# Tuning an antibody Fv against a Pseudomonas DNA breaking-rejoining protein

The target is a DNA breaking-rejoining protein from Pseudomonas.

Target sequence: MKTWIAAVMVAMISLCAHAADTPAPRVEPIAFKAGVDSVVIKQSIKGNQTAEYTFNARAGQVLTVDFKPSKTSAYFNINAKGADSALFNGSIMGNHFLGPLPADGEYTVQVYLMRNAARRAEVASYALSVSLAQGDAAGAKTKR

Starting antibody Fv: VH: QVQLQESGPGLVKPSQTLSLTCSFSGFSLTGSLEMVGWIRQPSGKGLEWLAYIFGVDIPYHNPSLKSRLTISKDTSKNQVSLKITSVTAADTAVYFCARSYGGTILYWGQGTLVTVSS VL: DIQMTQSTSSLSASVGDRVTITCRASQRINFNLAWYQQKPGKAVKLLIYYSDKLQSGVPSRFSGSGSGTDYTLTISSLQQEDFATYFCQQQSNFPLTFGQGTKLEIK

The two are predicted to dock like this:
């Protein structure tokens, strides 16, 4: 890598530093009260800030997520801990999820702004409802 | 373009097993969020959800009928099948295949009539 | 189980009328409600999901509203092709359940 390449490397470092400016997510565990299997969360996010709401579940439990943002540029995803990709991508599929969870483990509902809105430092408020109910195949795992 | 087509026996005798197949195209059940399943409508009556199956072979049944229902998939053929055991006249209905994502029923088949009669 | 009630089983109206169809859930369903249109010999069609979101390709004369347990489908200016049976469905929890339907007929 010669002196000419070093100048390109500085420009490339500047582009990589763009990703390092992303703030750490705001992480909040969801506490489902005894006898209550849902919560409503009213919060806001700004810019590149994301919010992550975590909970534990068993395979076959039914998750319901409802998302009412103040801006159409705000979305949610559902992630399973250790998975390579999201279970649900709200930017593609919209503001509602109902379905059984595929495995025992920790799950995250992640709220974020679309990249262009995040770059513009937009602010979105939202109401997020998360419900976890007993399912048809409670305690069942992926077949061996 | 998404398509769902039901195939069934038309006529089934009481106490026998009713078997239905849904053949679909324009999507794949390889996604964990995709659900295909069955809804029925007795003549002049409301709709009743029967069962869904997810891409990871997790079935979800209407509890009122669960002991009589078996839902399965054949991913290589893009098919979902439903069996209902010990049928009676109350199982006479139009049976619809349905594709759902995140709980919303996006697409329905045309339906197939199954009559339970001696 | 969540029971869905459409109190009106049949409704007569004329082309151009404003029509409202109601649906009540036995418990709060938190906007998890869809509306479907059923015509004889045709596939059932999704109109509205999440209480008030219009499905792609559905005419803007259709709209949905409601919260908690009470939801409505409105057709602002009825067209000839809108004579059909309309079902509500809750998506809040399994088992998925439907209203018994409201048949919209020509006056």
């Amino acid at each position: 890598m010669k002196t000419w390449i070093a100048a390109v490397m500085v420009a490339m470092i500047s582009l990589c530093a763009h990703a390092a400016d992303t703030p750490a997510p705001r992480v909040e565990p969801i506490a489902f009260k005894a006898g209550v299997d849902s919560v409503v969360i009213k919060q806001s996010i700004k810019g590149n800030q994301t919010a992550e709401y975590t909970f534990n579940a068993r395979a076959g439990q039914v998750l319901t997520v409802d998302f009412k943002p103040s801006k159409t540029s705000a979305y949610f995803n559902i992630n399973a801990k250790g998975a390579d990709s999201a279970l649900f991508n709200g930017s593609i599929m919209g503001n509602h999820f109902l379905g059984p969870l595929p495995a025992d483990g920790e799950y995250t509902v992640q709220v974020y702004l679309m990249r262009n809105a995040a770059r513009r430092a937009e602010v979105a408020s939202y109401a997020l409802s998360v419900s976890l109910a007993q399912g048809d195949a409670a305690g069942a795992k992926t077949k061996r | 373009q998404v398509q769902l087509q039901e195939s069934g026996p038309g006529l089934v005798k009481p106490s026998q097993t009713l078997s239905l197949t849904c053949s679909f195209s324009g999507f794949s059940l390889t996604g964990s969020l995709e659900m295909v399943g069955w809804i029925r409508q007795p003549s002049g009556k409301g709709l009743e959800w029967l069962a869904y199956i997810f891409g990871v072979d997790i079935p979800y049944h209407n509890p009122s009928l669960k002991s009589r229902l078996t839902i399965s998939k054949d991913t290589s053929k893009n098919q979902v099948s439903l069996k209902i055991t010990s049928v009676t006249a109350a199982d006479t209905a139009v049976y619809f295949c349905a594709r759902s994502y995140g709980g919303t029923i996006l697409y329905w088949g045309q339906g197939t009539l199954v009559t339970v009669s001696s | 189980d969540i029971q869905m009630t459409q109190s009106t089983s049949s409704l007569s109206a004329s082309v151009g009328d404003r029509v409202t169809i109601t649906c009540r859930a036995s418990q709060r369903i938190n906007f998890n409600l869809a509306w479907y249109q059923q015509k004889p010999g045709k596939a059932v069609k999704l109109l509205i999901y999440y209480s008030d979101k219009l499905q792609s390709g559905v005419p803007s004369r259709f709209s949905g509203s409601g919260s908690g347990t009470d939801y409505t489908l409105t057709i602002s200016s009825l067209q000839q092709e809108d004579f059909a049976t309309y079902f509500c469905q809750q998506q809040s929890n399994f088992p998925l359940t439907f209203g018994q339907g409201t048949k919209l007929e020509i006056k």

The site lies mostly on the target's strands. It includes hydrophobic residues (Leu87, Phe88, Met93, Phe97, Leu98, Pro100, Pro102), a polar group (Thr64, Asp66, Lys68, His96) and the helical Asp136. Numbering is sequential along each chain. All structures and binding outcomes here are computed, and none comes from an assay.

## 1. Heavy-chain p.Tyr101Phe and p.Thr104Pro

This variant performs about as well as the start in silico. Without its hydroxyl, CDR-H3 residue 101 keeps its contact with target Met93 but loses Phe88. Neither threonine nor proline at 104 steadily touches the target. The start remains the running best.

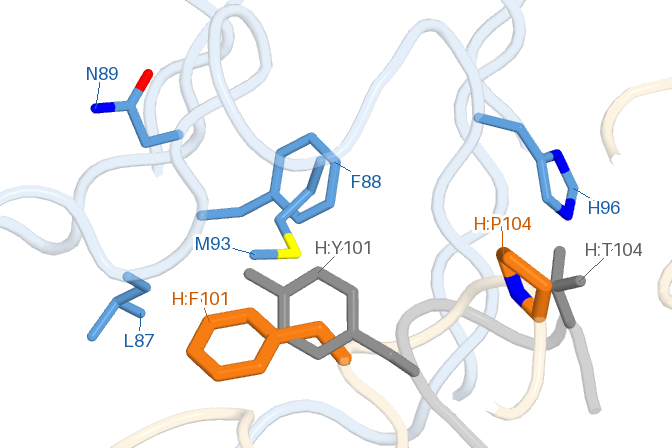
Heavy-chain p.Tyr101Phe and p.Thr104Pro near target Phe88 and Met93, with old side chains gray, new ones orange and target residues blue. In every panel, a dashed line is a polar contact in that particular model; the discussion ignores those that don't recur across predictions.

## 2. Light-chain p.Ser92Tyr and p.Leu96His

Predicted affinity is far lower, and both mutations are dropped. In the running best, the backbone of CDR-L3 Ser92 hydrogen-bonds to target Thr64, while Leu96 grazes target Leu98. The variant cannot be placed reliably on the target, so contacts cannot explain the loss.

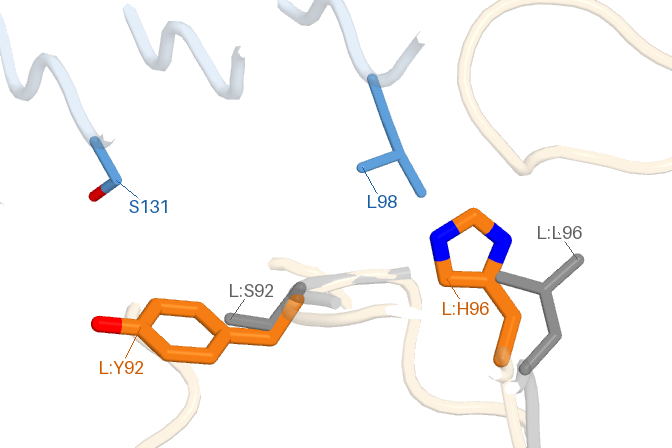
Light-chain p.Ser92Tyr and p.Leu96His, overlaid on the earlier pose near target Leu98 and Ser131.

## 3. Heavy-chain p.Tyr60His and light-chain p.Tyr50Val

Predicted affinity hardly changes, so the running best stands. In CDR-H2, His60 keeps the tyrosine's contact with target Asp136 but gives up Val62 and Gly135. In CDR-L2, Val50 rests against target His96 as tyrosine does, suggesting that this contact needs no aromatic ring.

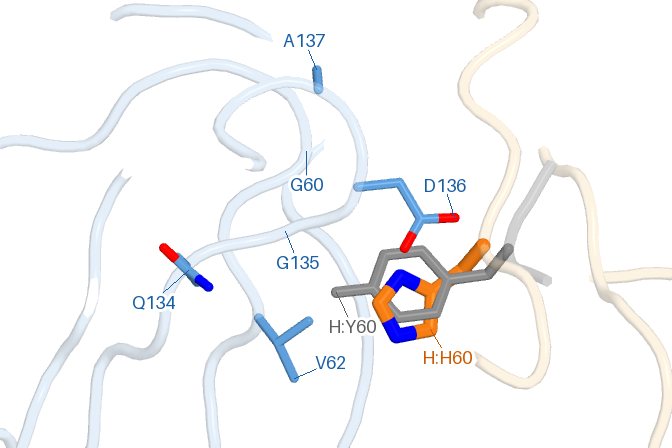
Heavy-chain p.Tyr60His near target Val62, Gly135 and Asp136.

## 4. Heavy-chain p.Leu33Ala and p.Tyr60Thr

This variant is predicted to bind far more tightly and becomes the running best. CDR-H1 Ala33 loses target Leu87 but retains Phe88 and Phe97, while Thr60 gives up the tyrosine's packing and only brushes target Asp136.

Meanwhile, heavy-chain Tyr101 gains target Ile92 and a hydrogen bond to the Asn89 backbone, and heavy-chain Thr104 reaches target Met93. Trimming bulk may let CDR-H3 settle closer, though neither mutation can take sole credit.

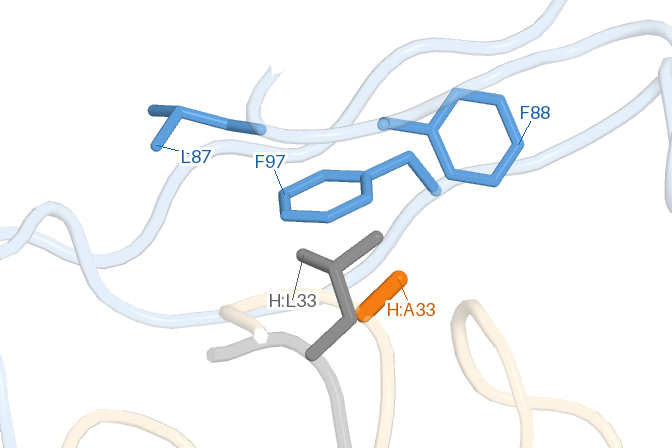
Heavy-chain p.Leu33Ala near target Leu87, Phe88 and Phe97.

## 5. Heavy-chain p.Thr60Ile and p.Gly102Thr, light-chain p.Ser92Arg

The trio outperforms the running best in silico and is carried forward. Arg92 turns a marginal contact into packing and a backbone hydrogen bond with target Thr64, plus a salt bridge to Asp66. Ile60 leans on target Asp136. Thr102 trades glycine's backbone bond with target Leu98 for one with His96, which it also packs against.

Together, these gains seem to outweigh heavy-chain Tyr101 losing target Phe88, Asn89 and Ile92.

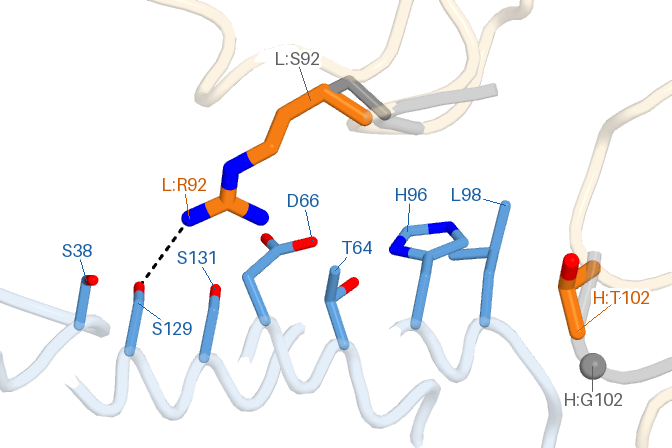
Light-chain p.Ser92Arg and heavy-chain p.Gly102Thr near target Thr64, Asp66, His96 and Leu98.

## 6. Light-chain p.Phe31Asp

Predicted affinity is higher, making this the running best. In CDR-L1, Phe31 lies against target Lys68, whereas Asp31 forms a salt bridge with it. Pairing opposite charges is the likely benefit. Light-chain Asn30 also gains a hydrogen bond to target Asp66, while heavy-chain Thr102 loses its bond to target His96.

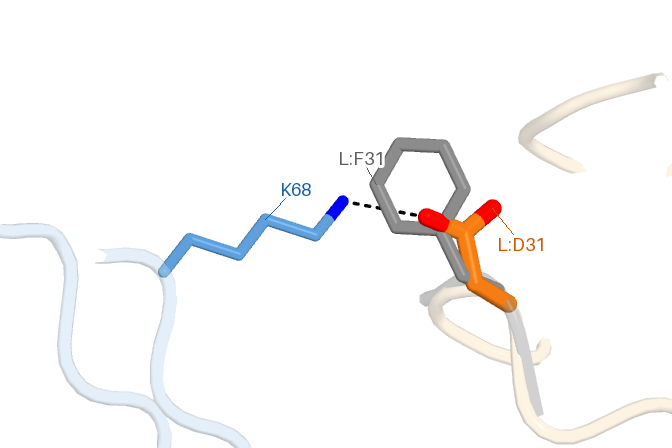
Light-chain p.Phe31Asp beside target Lys68.

## 7. Heavy-chain p.Val56Tyr and light-chain p.Tyr50Leu

The pair roughly ties the running best in silico and is set aside. CDR-H2 Tyr56 keeps valine's contact with target Pro102, packs against Pro100 and hydrogen-bonds to its backbone. Leu50 still meets target His96. Extra contacts need not raise predicted affinity.

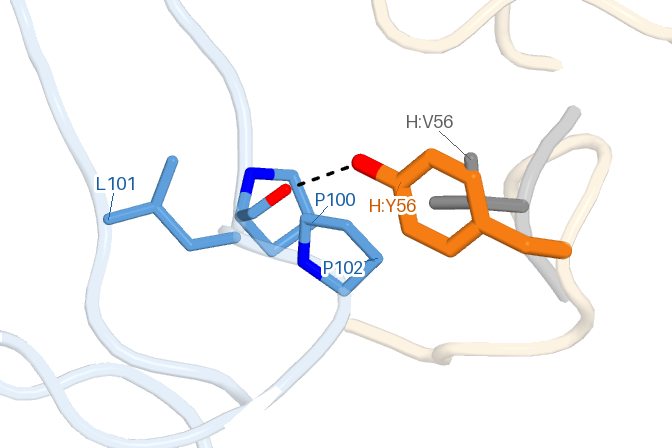
Heavy-chain p.Val56Tyr near target Pro100 and Pro102.

## 8. Heavy-chain p.Tyr101Gln and p.Thr102Gln

Computed binding stays about level, and the running best is unchanged. Gln101 still touches target Met93 but lacks tyrosine's hydrogen bond to its backbone. Gln102 exchanges threonine's packing against target Phe97 for a hydrogen bond to the His96 backbone.

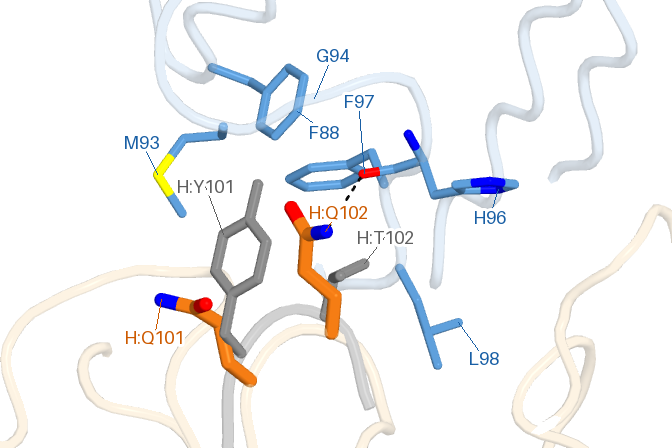
Heavy-chain p.Tyr101Gln and p.Thr102Gln near target Met93, His96 and Phe97.

## 9. Heavy-chain p.Met35Ala and p.Tyr101Gln

This variant is predicted to bind more tightly, and both mutations are kept. CDR-H1 Ala35 loses methionine's faint contact with target Leu98, Gln101 again keeps Met93 without the hydrogen bond, and heavy-chain Ile58 gains target Gly60.

These contacts do not clearly explain the gain. Variant 8 shares Gln101, so the difference may come from Ala35, from retaining Thr102, or both.

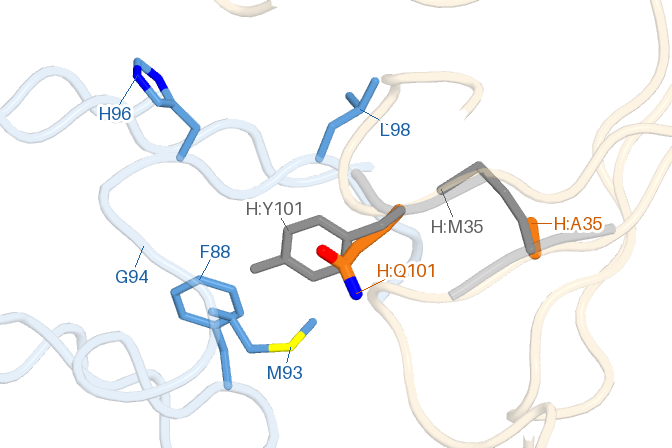
Heavy-chain p.Met35Ala and p.Tyr101Gln near target Phe88, Met93 and Leu98.

## 10. Heavy-chain p.Thr102Phe

Predicted affinity is similar, so threonine stays. Thr102 contacts target His96 and Phe97, whereas the ring spans Phe88, Met93 and Phe97. Losses may offset this hydrophobic packing: heavy-chain Gln101 leaves target Met93, and heavy-chain Ser32 loses its hydrogen bond to the target's Pro100 backbone.

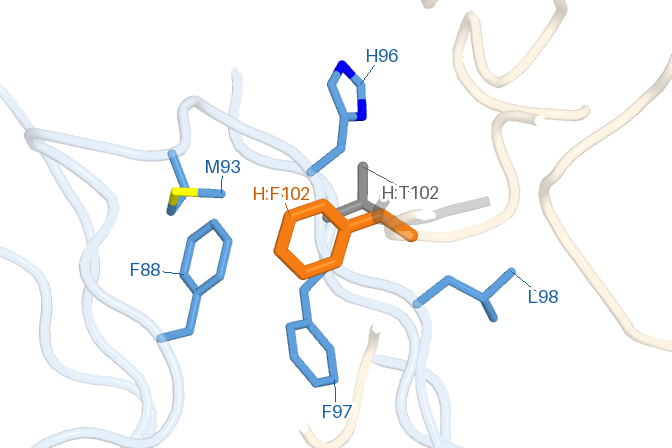
Heavy-chain p.Thr102Phe near target Phe88, Met93 and Phe97.

## 11. Heavy-chain p.Ser32Ala, p.Ile60Thr and p.His61Tyr

The variant about matches the running best in silico and is not kept. Ala32 retains target Phe97 and swaps serine's Pro100 bond for contact with Leu87. Residue 60 remains peripheral. Tyr61 loses histidine's hydrogen bonds to target Asp136 and only skims Ala138 and Gly139, so those bonds seem dispensable in this combination.

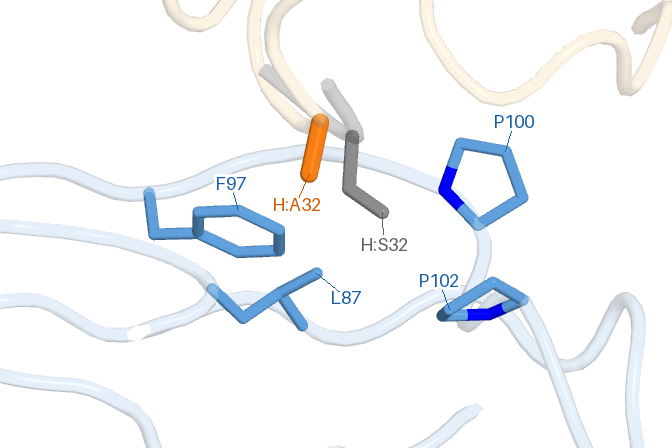
Heavy-chain p.Ser32Ala near target Leu87, Phe97 and Pro100.

## 12. Heavy-chain p.Ser32Leu

Modelled affinity is essentially unchanged, and serine remains. Leucine keeps target Phe97 and adds Leu87 and Pro102, but has no hydroxyl to bond with Pro100. The added packing may simply balance that loss.

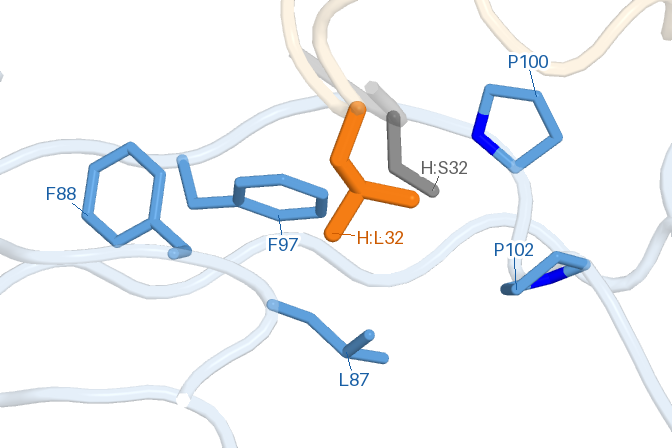
Heavy-chain p.Ser32Leu near target Leu87, Phe97 and Pro102.

## 13. Heavy-chain p.Phe54His

This variant is predicted to bind about as tightly as the running best, which stands. CDR-H2 Phe54 covers target Gly99 and Pro100, while histidine keeps only Pro100. Either flat ring appears adequate against the proline.

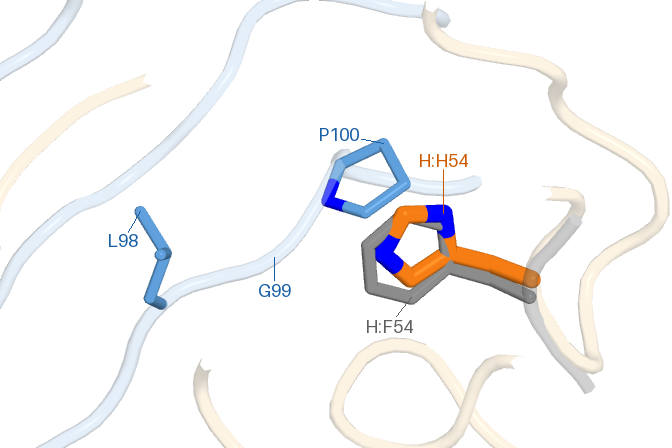
Heavy-chain p.Phe54His near target Gly99 and Pro100.

## 14. Heavy-chain p.His61Tyr and p.Thr102Ala, light-chain p.Arg92Lys

The combination underperforms in silico and is dropped. Residue 61 shifts from target Asp136 to Gly139 and Lys141. Ala102 makes only glancing contact where threonine packs against target His96 and Phe97. Lys92 keeps the backbone bond to target Thr64 but loses arginine's packing. Tyr61 is tolerated in variant 11, which hints at the lost packing as the cause, without isolating it.

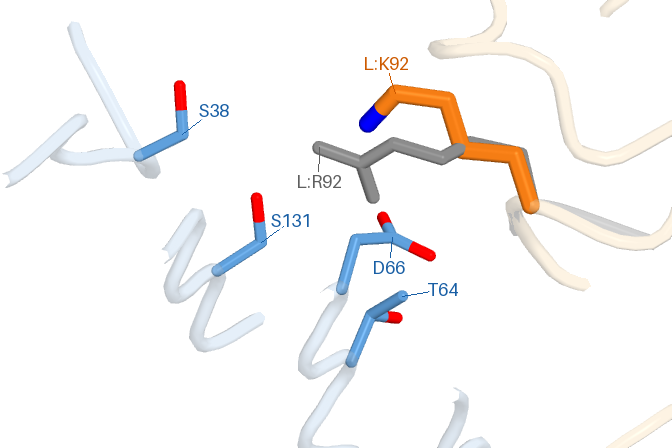
Light-chain p.Arg92Lys near target Thr64 and Asp66.

## The overall best design

Variant 9 is the overall best, with far higher predicted affinity than the start and a confidently modelled interface. It carries heavy-chain p.Leu33Ala, p.Met35Ala, p.Tyr60Ile, p.Tyr101Gln and p.Gly102Thr, with light-chain p.Phe31Asp and p.Ser92Arg.

Final sequence: VH: QVQLQESGPGLVKPSQTLSLTCSFSGFSLTGSAEAVGWIRQPSGKGLEWLAYIFGVDIPIHNPSLKSRLTISKDTSKNQVSLKITSVTAADTAVYFCARSQTGTILYWGQGTLVTVSS VL: DIQMTQSTSSLSASVGDRVTITCRASQRINDNLAWYQQKPGKAVKLLIYYSDKLQSGVPSRFSGSGSGTDYTLTISSLQQEDFATYFCQQQRNFPLTFGQGTKLEIK

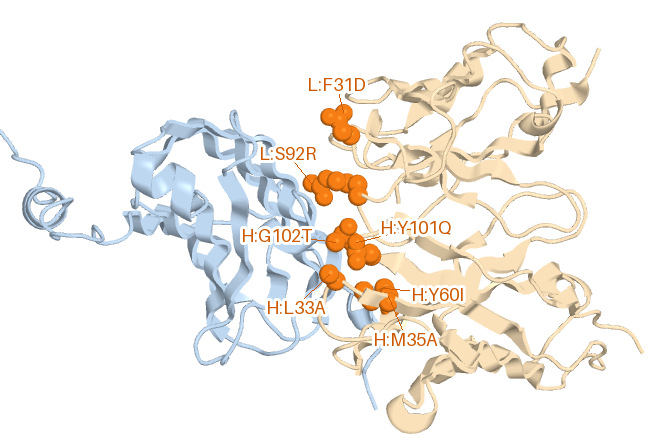
The final complex, with the target pale blue, the binder pale orange and side chains that differ from the start as orange spheres.

## What this target wants

On the light chain, the predictions favor polar and charged partners. The clearest case is Asp31 opposite target Lys68, the only gain from a lone mutation. Light-chain Asn30 and Asn32 hydrogen-bond to target Asp66, and Arg92 holds target Thr64, although its salt bridge does not persist. Light-chain Phe94 covers target Val62 and Leu98.

On the heavy chain, they favor, in combination, small residues at 33 and 35, less bulk than tyrosine at 60, and Thr102 against target His96 and Phe97. A ring at heavy-chain 54 suits target Pro100, while heavy-chain His61 and Lys66 engage target Asp136. Heavy-chain positions 32, 56 and 101 accept varied side chains.

The predictions argue against pairing light-chain Tyr92 with light-chain His96, and against combining heavy-chain Tyr61 and Ala102 with light-chain Lys92. Enlarging heavy-chain 32, 56 or 102 brings no computed advantage in the variants tried, even when it adds contacts.